Nanobody replacements against a bacterial phosphatase domain

The target is a bacterial phosphotyrosine protein phosphatase I domain-containing protein.

Target sequence: MKILFICRGNVGRSQVATELYNQKHPNQASSAGTIVDVPGQKLSERSGATNAIIVMKELSIDMSDNITTQLTQNMLDNYDKVVVMAEPENIPEYLSKSSKFEYWDVLDMRGQDLSITRKLRDQIKELIVQRLD

Starting nanobody, numbered sequentially along its chain: EVQLVESGGGLVQPGGSLRLSCTASGMIFSINGMGWYRQAPGNQRELAATIDNRGLILYADSVKGRFTISRDKNTVYLQMNSLKPEDTAVYYCHLRDKGRRPLVKSYWGQGTQVTVSS

A model of the two together, with the target as the first chain:
């Protein structure tokens, strides 16, 4: 199943979900953000990505060179499902009205300490198993 | 419409205990989660503890082992033991309600002051 994972900034939640899904389903998921500060920026250059990178390295996954991608409406055409983990005020209407739309209530990793970030990573892993496997 | 009413804040000495409570009332469809955020002067609001409808409990490292969150229907509690001066903050109740909505809706309480001072 081809999945587009979306959060607000494409720095934490959507990047984590994509890597976890692709570990089991190679090359089947991509990610984007609804409001990306600097599209194309490496995660290692984002201070808000530090803990997400650390917790994924604990699972032997290196996200340091991943880039941020700004969501566009046309991207939805290439996927079977679009999973959104952004706060409702940051979700454009074309997403929430799409027949491919699925919402996961996962708190923003940005600004969270390492312990919270690790638990949010594990929550995403569990949601992948429950909702997508 | 949903209202959140917090209680239990106050002034305590270091090492003391407080129990916060927050009751949600109004039209609540399905509580996805309830919890407590706190904000000290000059700082950003941060998560202290939360509990969701799947049994996921999150604690900030700074409160782990000292604070205990629990929920009974529309009421969330925060038992705060071994309080330290750095726990001084306004504590905000937070509710995530979804029900049949396509998206979760967040509600915030007005906040209750907790002051830990000798």
């Amino acid at each position: 199943m081809k999945i587009l994972f979306i959060c607000r900034g494409n720095v934490g939640r959507s990047q984590v979900a994509t890597e976890l899904y692709n570990q089991k389903h190679p090359n089947q998921a991509s990610s984007a953000g609804t409001i990306v500060d600097v599209p194309g920026q490496k995660l290692s250059e984002r201070s808000g990505a530090t803990n997400a990178i650390i917790v994924m390295k604990e699972l032997s996954i290196d996200m340091s060179d991943n880039i941020t991608t700004q969501l566009t409406q046309n991207m939805l055409d290439n996927y079977d499902k679009v999973v959104v983990m952004a706060e409702p005020e940051n979700i454009p209407e074309y997403l929430s009205k799409s027949s491919k739309f699925e919402y996961w209530d996962v708190l923003d990793m940005r600004g969270q300490d390492l312990s919270i970030t690790r638990k949010l990573r594990d929550q995403i892993k569990e949601l992948i198993v429950q909702r997508l496997d | 419409e949903v209202q959140l009413v917090e209680s239990g804040g106050g002034l305590v000495q270091p090492g003391g205990s407080l129990r916060l409570s927050c009751t949600a009332s109004g039209m609540i469809f399905s509580i996805n989660g309830m919890g407590w955020y706190r904000q000290a002067p000059g700082n950003q609001r941060e998560l202290a503890a939360t509990i969701d409808n799947r049994g996921l409990i999150l604690y900030a490292d700074s409160v782990k082992g000292r604070f205990t969150i629990s929920r009974d229907k529309n009421t969330v509690y925060l038992q705060m033991n071994s309080l330290k001066p750095e726990d001084t903050a306004v504590y905000y109740c937070h509710l995530r309600d979804k029900g049949r909505r396509p998206l979760v809706k967040s509600y915030w309480g007005q906040g209750t002051q907790v002051t830990v001072s000798s």

Every structure here is computed, and every binding outcome is a prediction drawn from those structures, with nothing measured.

What happens when binder Arg54, a CDR2 residue that only grazes target Gln123 and Leu127, changes to Gly?

The mutant is predicted to bind much more tightly and becomes the parent, the design on which further mutants are built. Gly54 makes no lasting contact, so the contacts do not explain the gain. Glycine may ease a turn in the loop, or losing a positive charge may help.

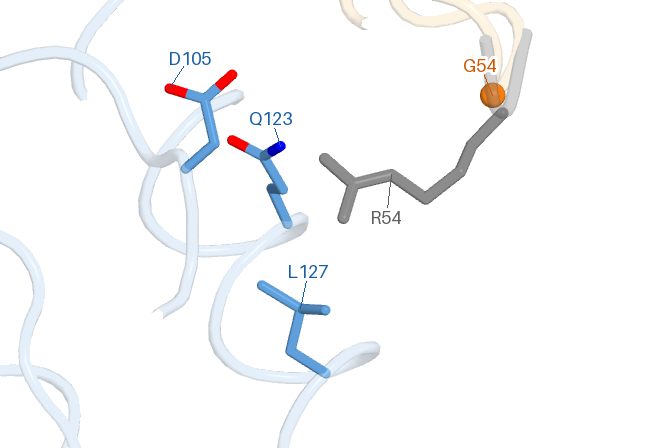
Binder Arg54 to Gly, with the old side chain in gray, the new residue in orange, and target Asp105, Gln123 and Leu127 in blue. Dashes in these pictures mark polar contacts in a single prediction; the text goes by what most predictions agree on, which may be fewer bonds.

How does the binder fare with Tyr59 to Lys and Arg96 to Ala together?

In the parent, Tyr59 in CDR2 brushes target Ser115 and Ile116, while Arg96 in CDR3 lies against target Leu107 and forms a salt bridge with Asp105. Predicted binding is much weaker, so the parent stays. The mutant cannot be placed reliably on the target. Losing the salt bridge is a plausible cause, though Lys59 may contribute.

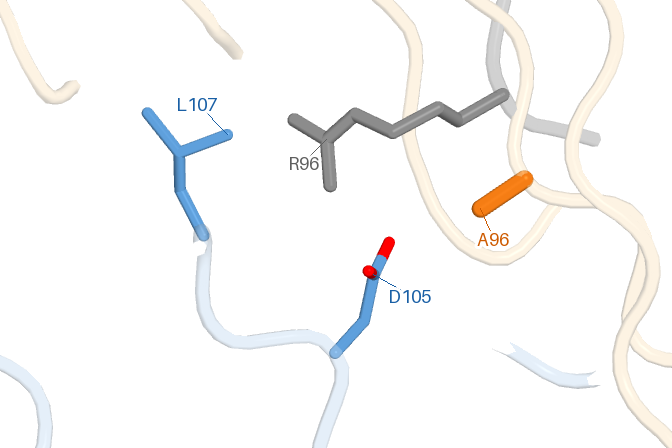
Binder Arg96 to Ala, with target Asp105 and Leu107.

What comes of pairing Leu103 to Ile with Val104 to Pro in the binder's CDR3?

Leu103 sits in a hydrophobic patch of target Pro88, Ile91, Phe101 and Tyr103, and Val104 meets target Pro88, Tyr103 and Asp105. This mutant is predicted to bind much more weakly and is dropped. Ile103 keeps the patch, but Pro104 retains only target Tyr103. Binder Pro102 gains target Phe101, while binder Leu56, Arg96 and Lys98 lose target Lys119, Leu107 and Tyr103, respectively. Proline's constrained backbone may distort the loop, although its effect is not isolated.

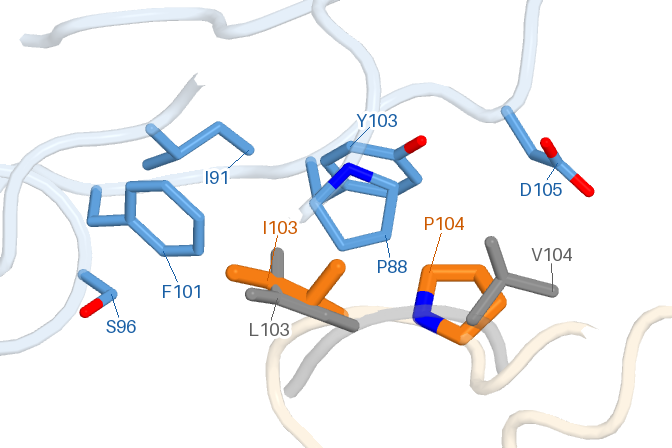
Binder Leu103 to Ile and Val104 to Pro, with target Pro88, Ile91, Phe101, Tyr103 and Asp105.

And if binder Val104, resting on target Pro88, Tyr103 and Asp105, changes to Ser alone?

Much weaker binding is predicted, and the parent is kept. No dependable bound arrangement emerges. Serine is smaller and polar, so it probably cannot supply the nonpolar surface that valine presents to the target's proline and tyrosine rings.

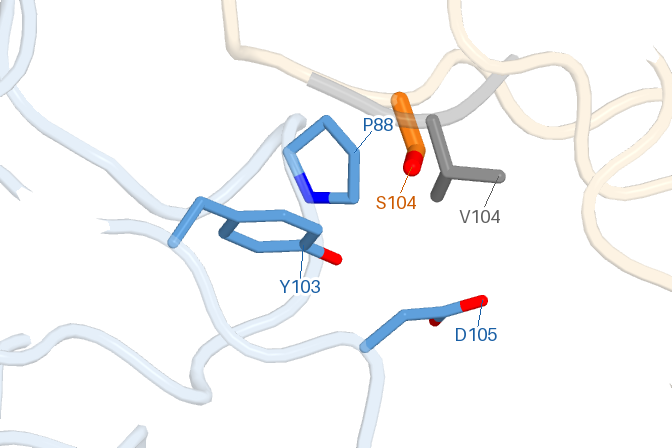
Binder Val104 to Ser, beside target Pro88, Tyr103 and Asp105.

What does Thr50 to Ile do in the binder's CDR2, where the threonine lightly touches target Leu107?

The mutant is predicted to bind much more weakly, so Thr50 remains. Ile50 makes no more than the same light contact, while binder Leu56 loses target Lys119 and binder Leu58 loses target Ile116. The larger side chain may push its CDR2 neighbours out of position.

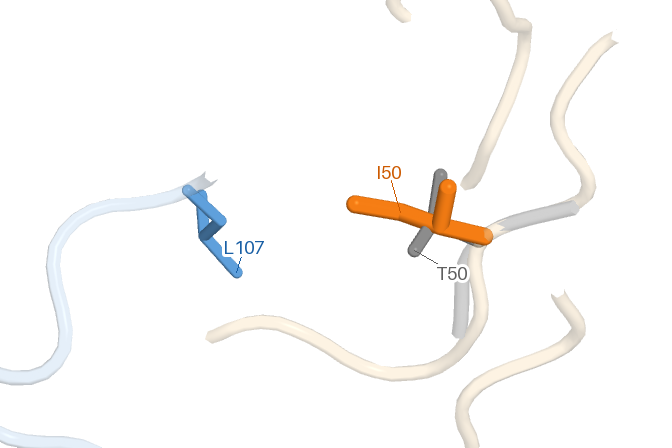
Binder Thr50 to Ile, with target Leu107.

How about Asp52 to His, at a binder CDR2 position in faint contact with target Gln123?

This one is predicted to bind more weakly and is set aside. His52 reaches target Leu107, but binder Arg96 loses its packing against target Asp105. The ring may crowd the arginine, trading a useful contact for a less useful one.

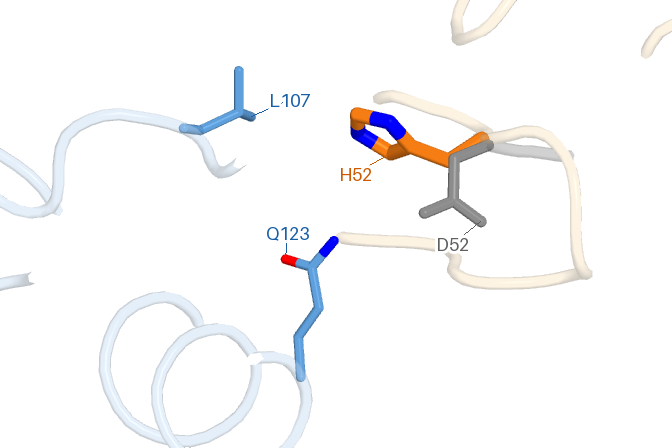
Binder Asp52 to His, with target Leu107 and Gln123.

What follows from binder Leu58 to Gln combined with Leu103 to Trp?

Leu58 in CDR2 leans on Ile116 and Lys119 of a target helix, and Leu103 occupies the patch around target Phe101. The prediction is much weaker binding, and both leucines stay. The mutant's position on the target is uncertain. Glutamine brings polarity to a nonpolar contact and tryptophan may be too large for the patch, so either could be responsible.

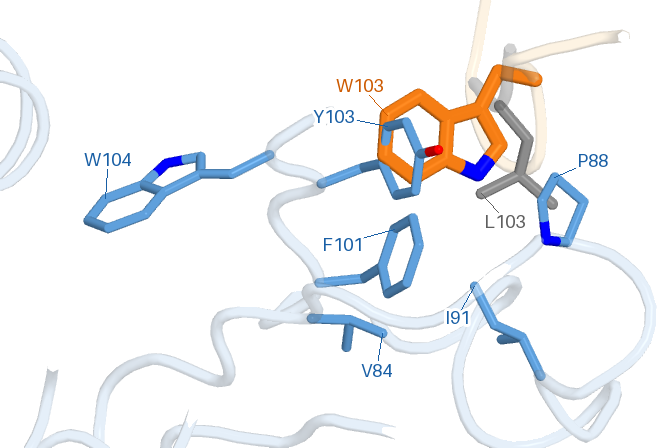
Binder Leu103 to Trp, with the mutant laid onto the parent's pose, among target Val84, Pro88, Ile91, Phe101, Tyr103 and Trp104.

What if binder Leu103 to Ile comes with Arg100 to Tyr?

Arg100 in CDR3 has no stable target contact, while Leu103 touches target Pro88, Ile91, Phe101 and Tyr103. The mutant is predicted to bind more tightly, and both replacements pass into the parent. Tyr100 also has no regular partner and Ile103 meets the same residues, so the contacts do not reveal which helps. Isoleucine is evidently tolerated, which points to Pro104 as the likelier problem in the earlier pairing.

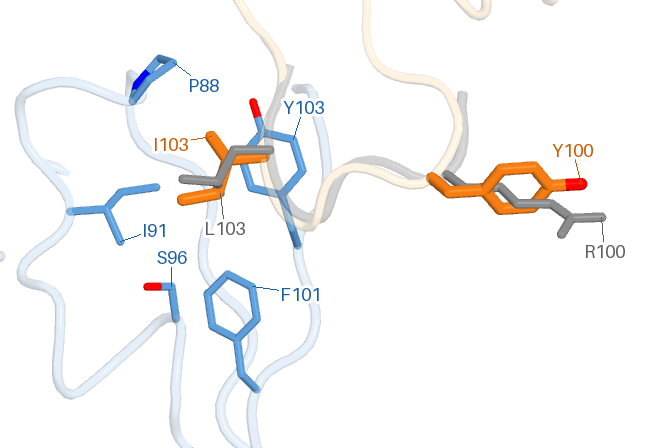
Binder Leu103 to Ile and Arg100 to Tyr, with target Pro88, Ile91, Ser96, Phe101 and Tyr103.

How does this parent respond when its Val104, still against target Pro88, Tyr103 and Asp105, changes to Ala?

Binding is expected to be much weaker, so valine is retained. Ala104 reaches only target Tyr103. Binder Lys98 loses that tyrosine, and binder Pro102 picks up target Phe101. Taken with the serine and proline mutants, this suggests that the position needs valine's size and branched shape as well as its nonpolar character.

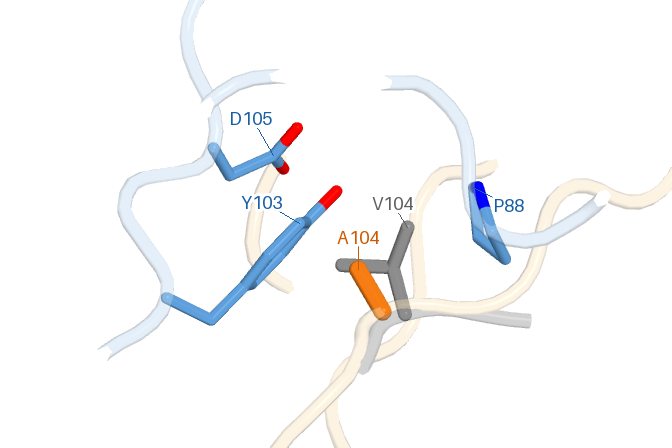
Binder Val104 to Ala, with target Pro88, Tyr103 and Asp105.

What is the effect of Asp97 to Leu plus Pro102 to Gly in the binder's CDR3?

Asp97 has no persistent target contact, and Pro102 skims target Phe101 and Tyr103. Tighter binding is predicted, making this the new parent. Leu97 stays off the target and Gly102 just brushes target Tyr103. Binder Arg101, however, now hydrogen bonds to the backbone of target Ser96 and Ser98 and rests on Phe101. Meanwhile, binder Lys98, Ile103 and Val104 lose target Tyr103, Ile91 and Pro88, respectively. The loop may have resettled in a way that lets Arg101 engage, though neither replacement can be credited alone.

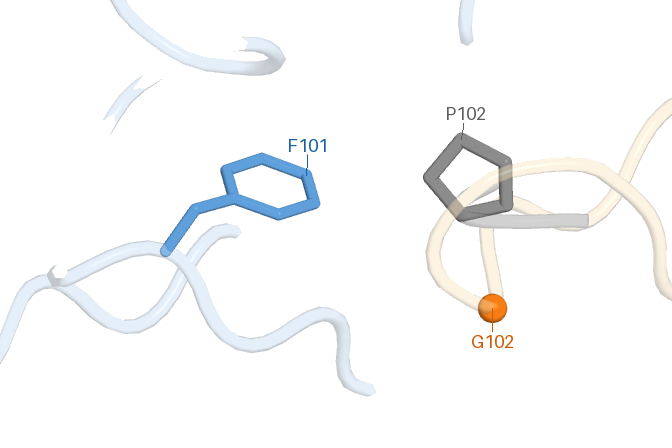
Binder Pro102 to Gly, with target Phe101.

Where do Ile57 to Ala and Leu58 to Ile leave the binder?

The backbone of Ile57 hydrogen bonds to target Lys119, and Leu58 contacts target Ile116 and Lys119. The mutant is predicted to bind more weakly and is not kept. Ile58 holds the same partners and binder Leu47 gains target Ile116, but Ala57 loses the hydrogen bond and binder Leu56 loses target Gln123. Alanine has the same backbone groups, so the missing bond suggests a local shift in CDR2 that either replacement could cause.

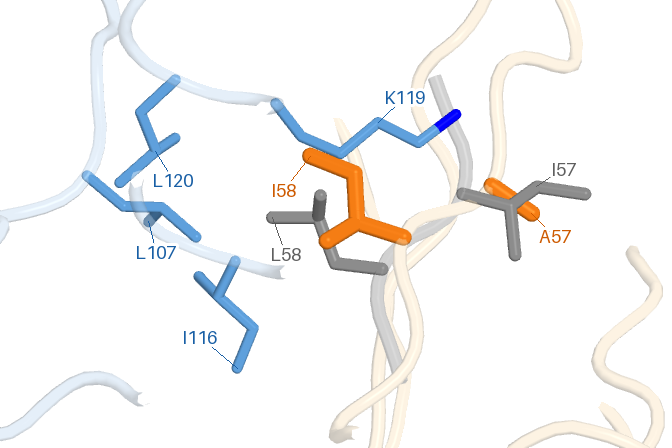
Binder Leu58 to Ile and Ile57 to Ala, with target Leu107, Ile116, Lys119 and Leu120.

What about binder Arg101 to Thr alongside Gly102 to Tyr?

Arg101 bonds to the backbone of target Ser96 and Ser98 and lies on Phe101, while Gly102 grazes target Tyr103. Predicted binding falls sharply, leaving the parent in place. Thr101 has no lasting contact, and Tyr102, for all its size, still only grazes target Tyr103. Threonine is probably too short to stand in for arginine, and losing glycine may also restrict the loop.

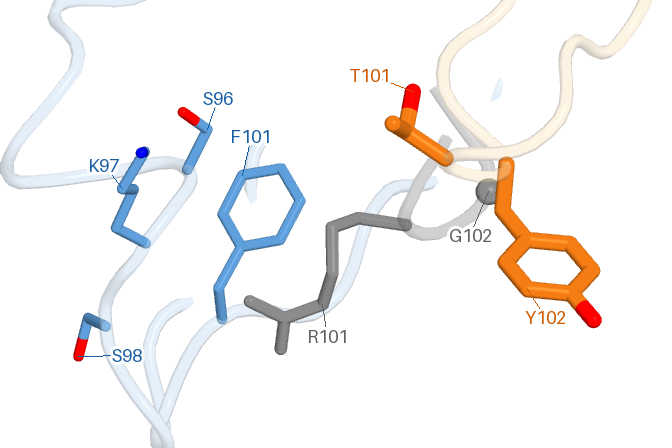
Binder Arg101 to Thr and Gly102 to Tyr, with target Ser96, Lys97, Ser98 and Phe101.

What happens if Asn32, which hydrogen bonds to target Asp105 from the binder's CDR1, changes to Arg?

The mutant is predicted to bind more weakly, so Asn32 stays. Arg32 makes only marginal contact with target Asp105, and binder Arg96 loses its packing there. Despite the complementary charge, another long side chain may not fit around this aspartate.

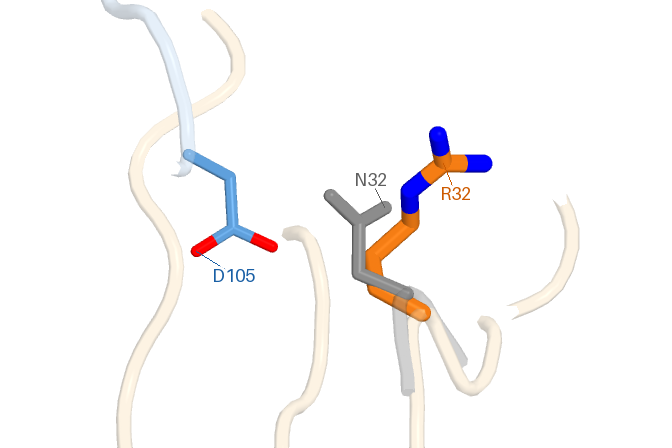
Binder Asn32 to Arg, with target Asp105.

How do binder Leu56 to Phe and Arg96 to Val work out together?

Leu56 in CDR2 lies along target Lys119 and Gln123, and Arg96 touches target Leu107 while pairing with Asp105. The mutant is predicted to bind much more weakly and is discarded. The binder shifts on the target: Phe56 keeps only target Gln123, and Val96 meets target Tyr103. Binder Leu58 gains target Leu120 and binder Val104 gains target Pro88 and Phe101, but the hydrogen bonds from binder Asn32 and the backbones of Ile57 and Asp61 disappear. As with the Ala96 mutant, this fits an anchoring role for the salt bridge, though both carry another replacement.

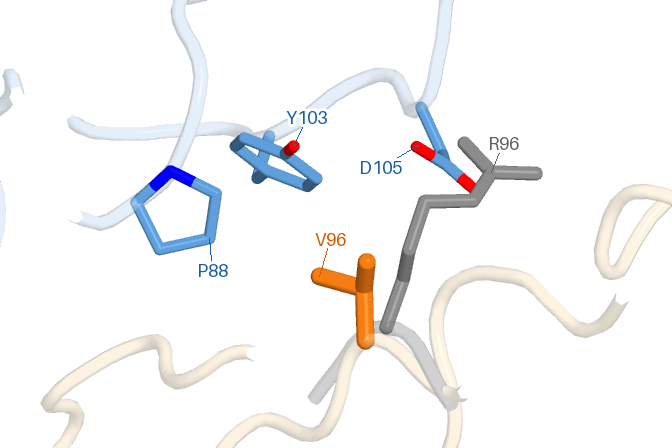
Binder Arg96 to Val, with the parent laid onto the new pose, near target Pro88, Tyr103 and Asp105.

What if two starting residues return to the binder, through Leu97 to Asp and Ile103 to Leu?

Leu97 has no regular target partner, and Ile103 touches target Pro88, Phe101 and Tyr103. Weaker binding is predicted, and the parent stands. Asp97 remains out of contact and Leu103 meets the same residues, so the contacts offer no explanation. At least one of Leu97 and Ile103 seems to help, perhaps by shaping CDR3.

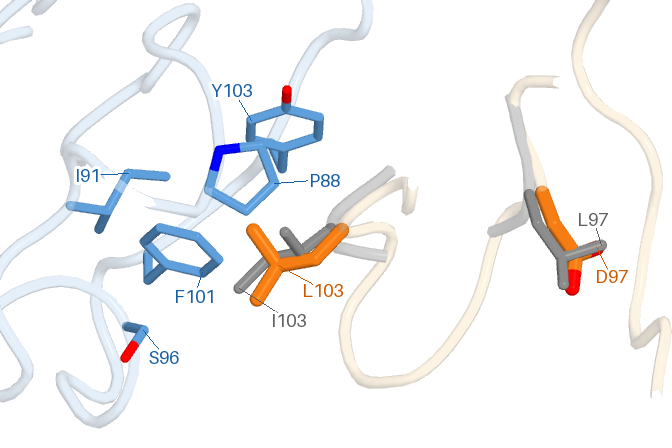
Binder Ile103 to Leu and Leu97 to Asp, with target Pro88, Ile91, Ser96, Phe101 and Tyr103.

How does the binder respond to Leu58 to Ala on its own?

Leu58 rests against Ile116 and Lys119 on the target helix. The mutant is predicted to bind much more weakly, so the parent keeps its leucine. No reliable placement on the target is found. Alanine is probably too short to cover the nonpolar surface of the isoleucine and the lysine's carbon chain. Since this replacement is made alone, it points to Leu58 as an anchor, which also fits the earlier Gln58 mutant.

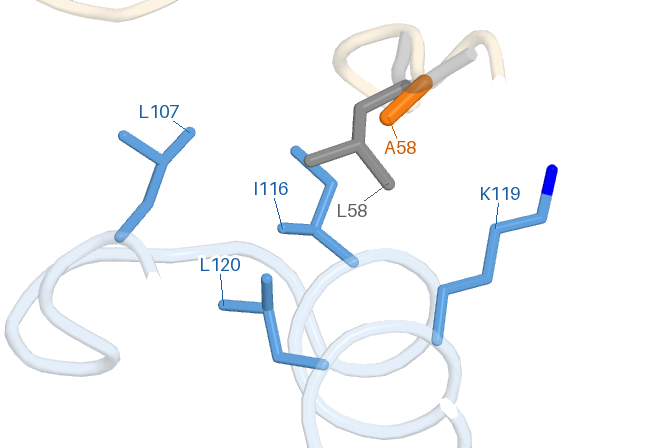
Binder Leu58 to Ala, with the mutant laid onto the parent's pose, near target Leu107, Ile116, Lys119 and Leu120.

What results when binder Leu56 to Phe is paired with Ile103 to Val?

Leu56 contacts target Lys119 and Gln123, and Ile103 contacts target Pro88, Phe101 and Tyr103. This mutant is predicted to bind more weakly, and neither replacement is kept. Both new residues hold those partners, Val103 adds target Ile91, and binder Leu47 gains target Ile116. However, binder Ile57 loses its backbone bond to target Lys119, and binder Leu58 loses target Ile116. That bond vanishes in both Phe56 mutants, hinting that the ring unsettles CDR2, although Val103 may share the blame.

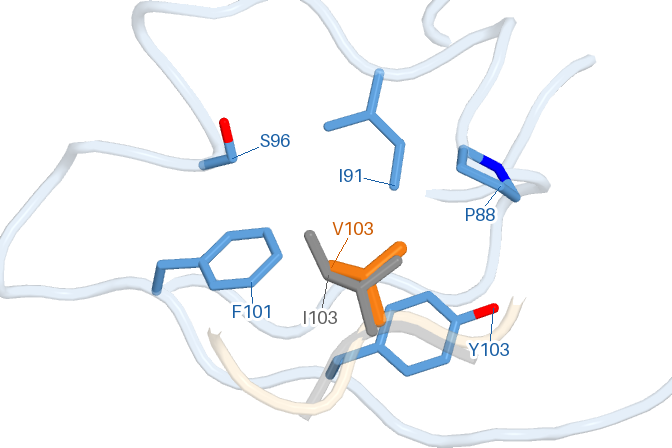
Binder Ile103 to Val, with target Pro88, Ile91, Ser96, Phe101 and Tyr103.

Which design comes out best overall?

It is the parent carrying Arg54 to Gly, Asp97 to Leu, Arg100 to Tyr, Pro102 to Gly and Leu103 to Ile, which is predicted to bind much more tightly than the starting nanobody.

Its sequence: EVQLVESGGGLVQPGGSLRLSCTASGMIFSINGMGWYRQAPGNQRELAATIDNGGLILYADSVKGRFTISRDKNTVYLQMNSLKPEDTAVYYCHLRLKGYRGIVKSYWGQGTQVTVSS

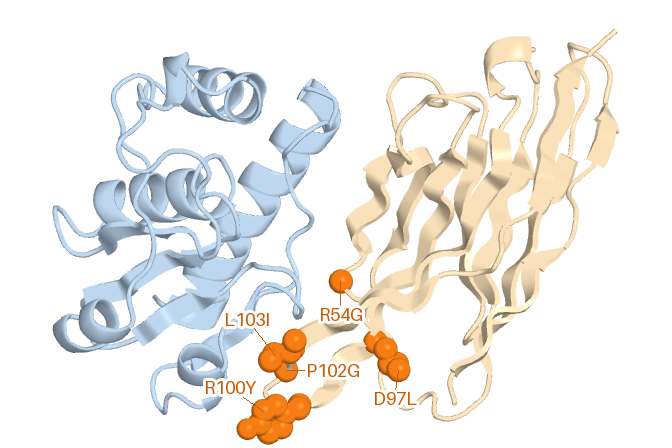
The whole final complex, with the target in pale blue, the binder in pale orange, and side chains that differ from the start as orange spheres.

What does this target want from a binder?

The predictions favor a binder that meets target Asp105 with a salt bridge from Arg96 and a hydrogen bond from the compact Asn32. For the surface around target Pro88, Phe101 and Tyr103, they favor branched nonpolar side chains, Ile103 and especially Val104, with the binder's long Arg101 reaching the backbone of target Ser96 and Ser98. Along the target helix bearing Ile116, Lys119 and Gln123, they favor binder Leu56 and Leu58 flanking the backbone bond from Ile57. Framework Asp61 hydrogen bonds to target Asp113 and Ser115, though its importance is untested.

Residues with little direct contact also appear to matter: binder Gly54 is favored on its own, and Leu97, Tyr100 and Gly102 as parts of pairs. The predictions argue against shrinking binder Leu58 or Val104 and against the bulkier Arg32, Ile50 and His52. With less certainty, since the replacements come in pairs, they also argue against Phe56 and against giving up Arg96 or Arg101.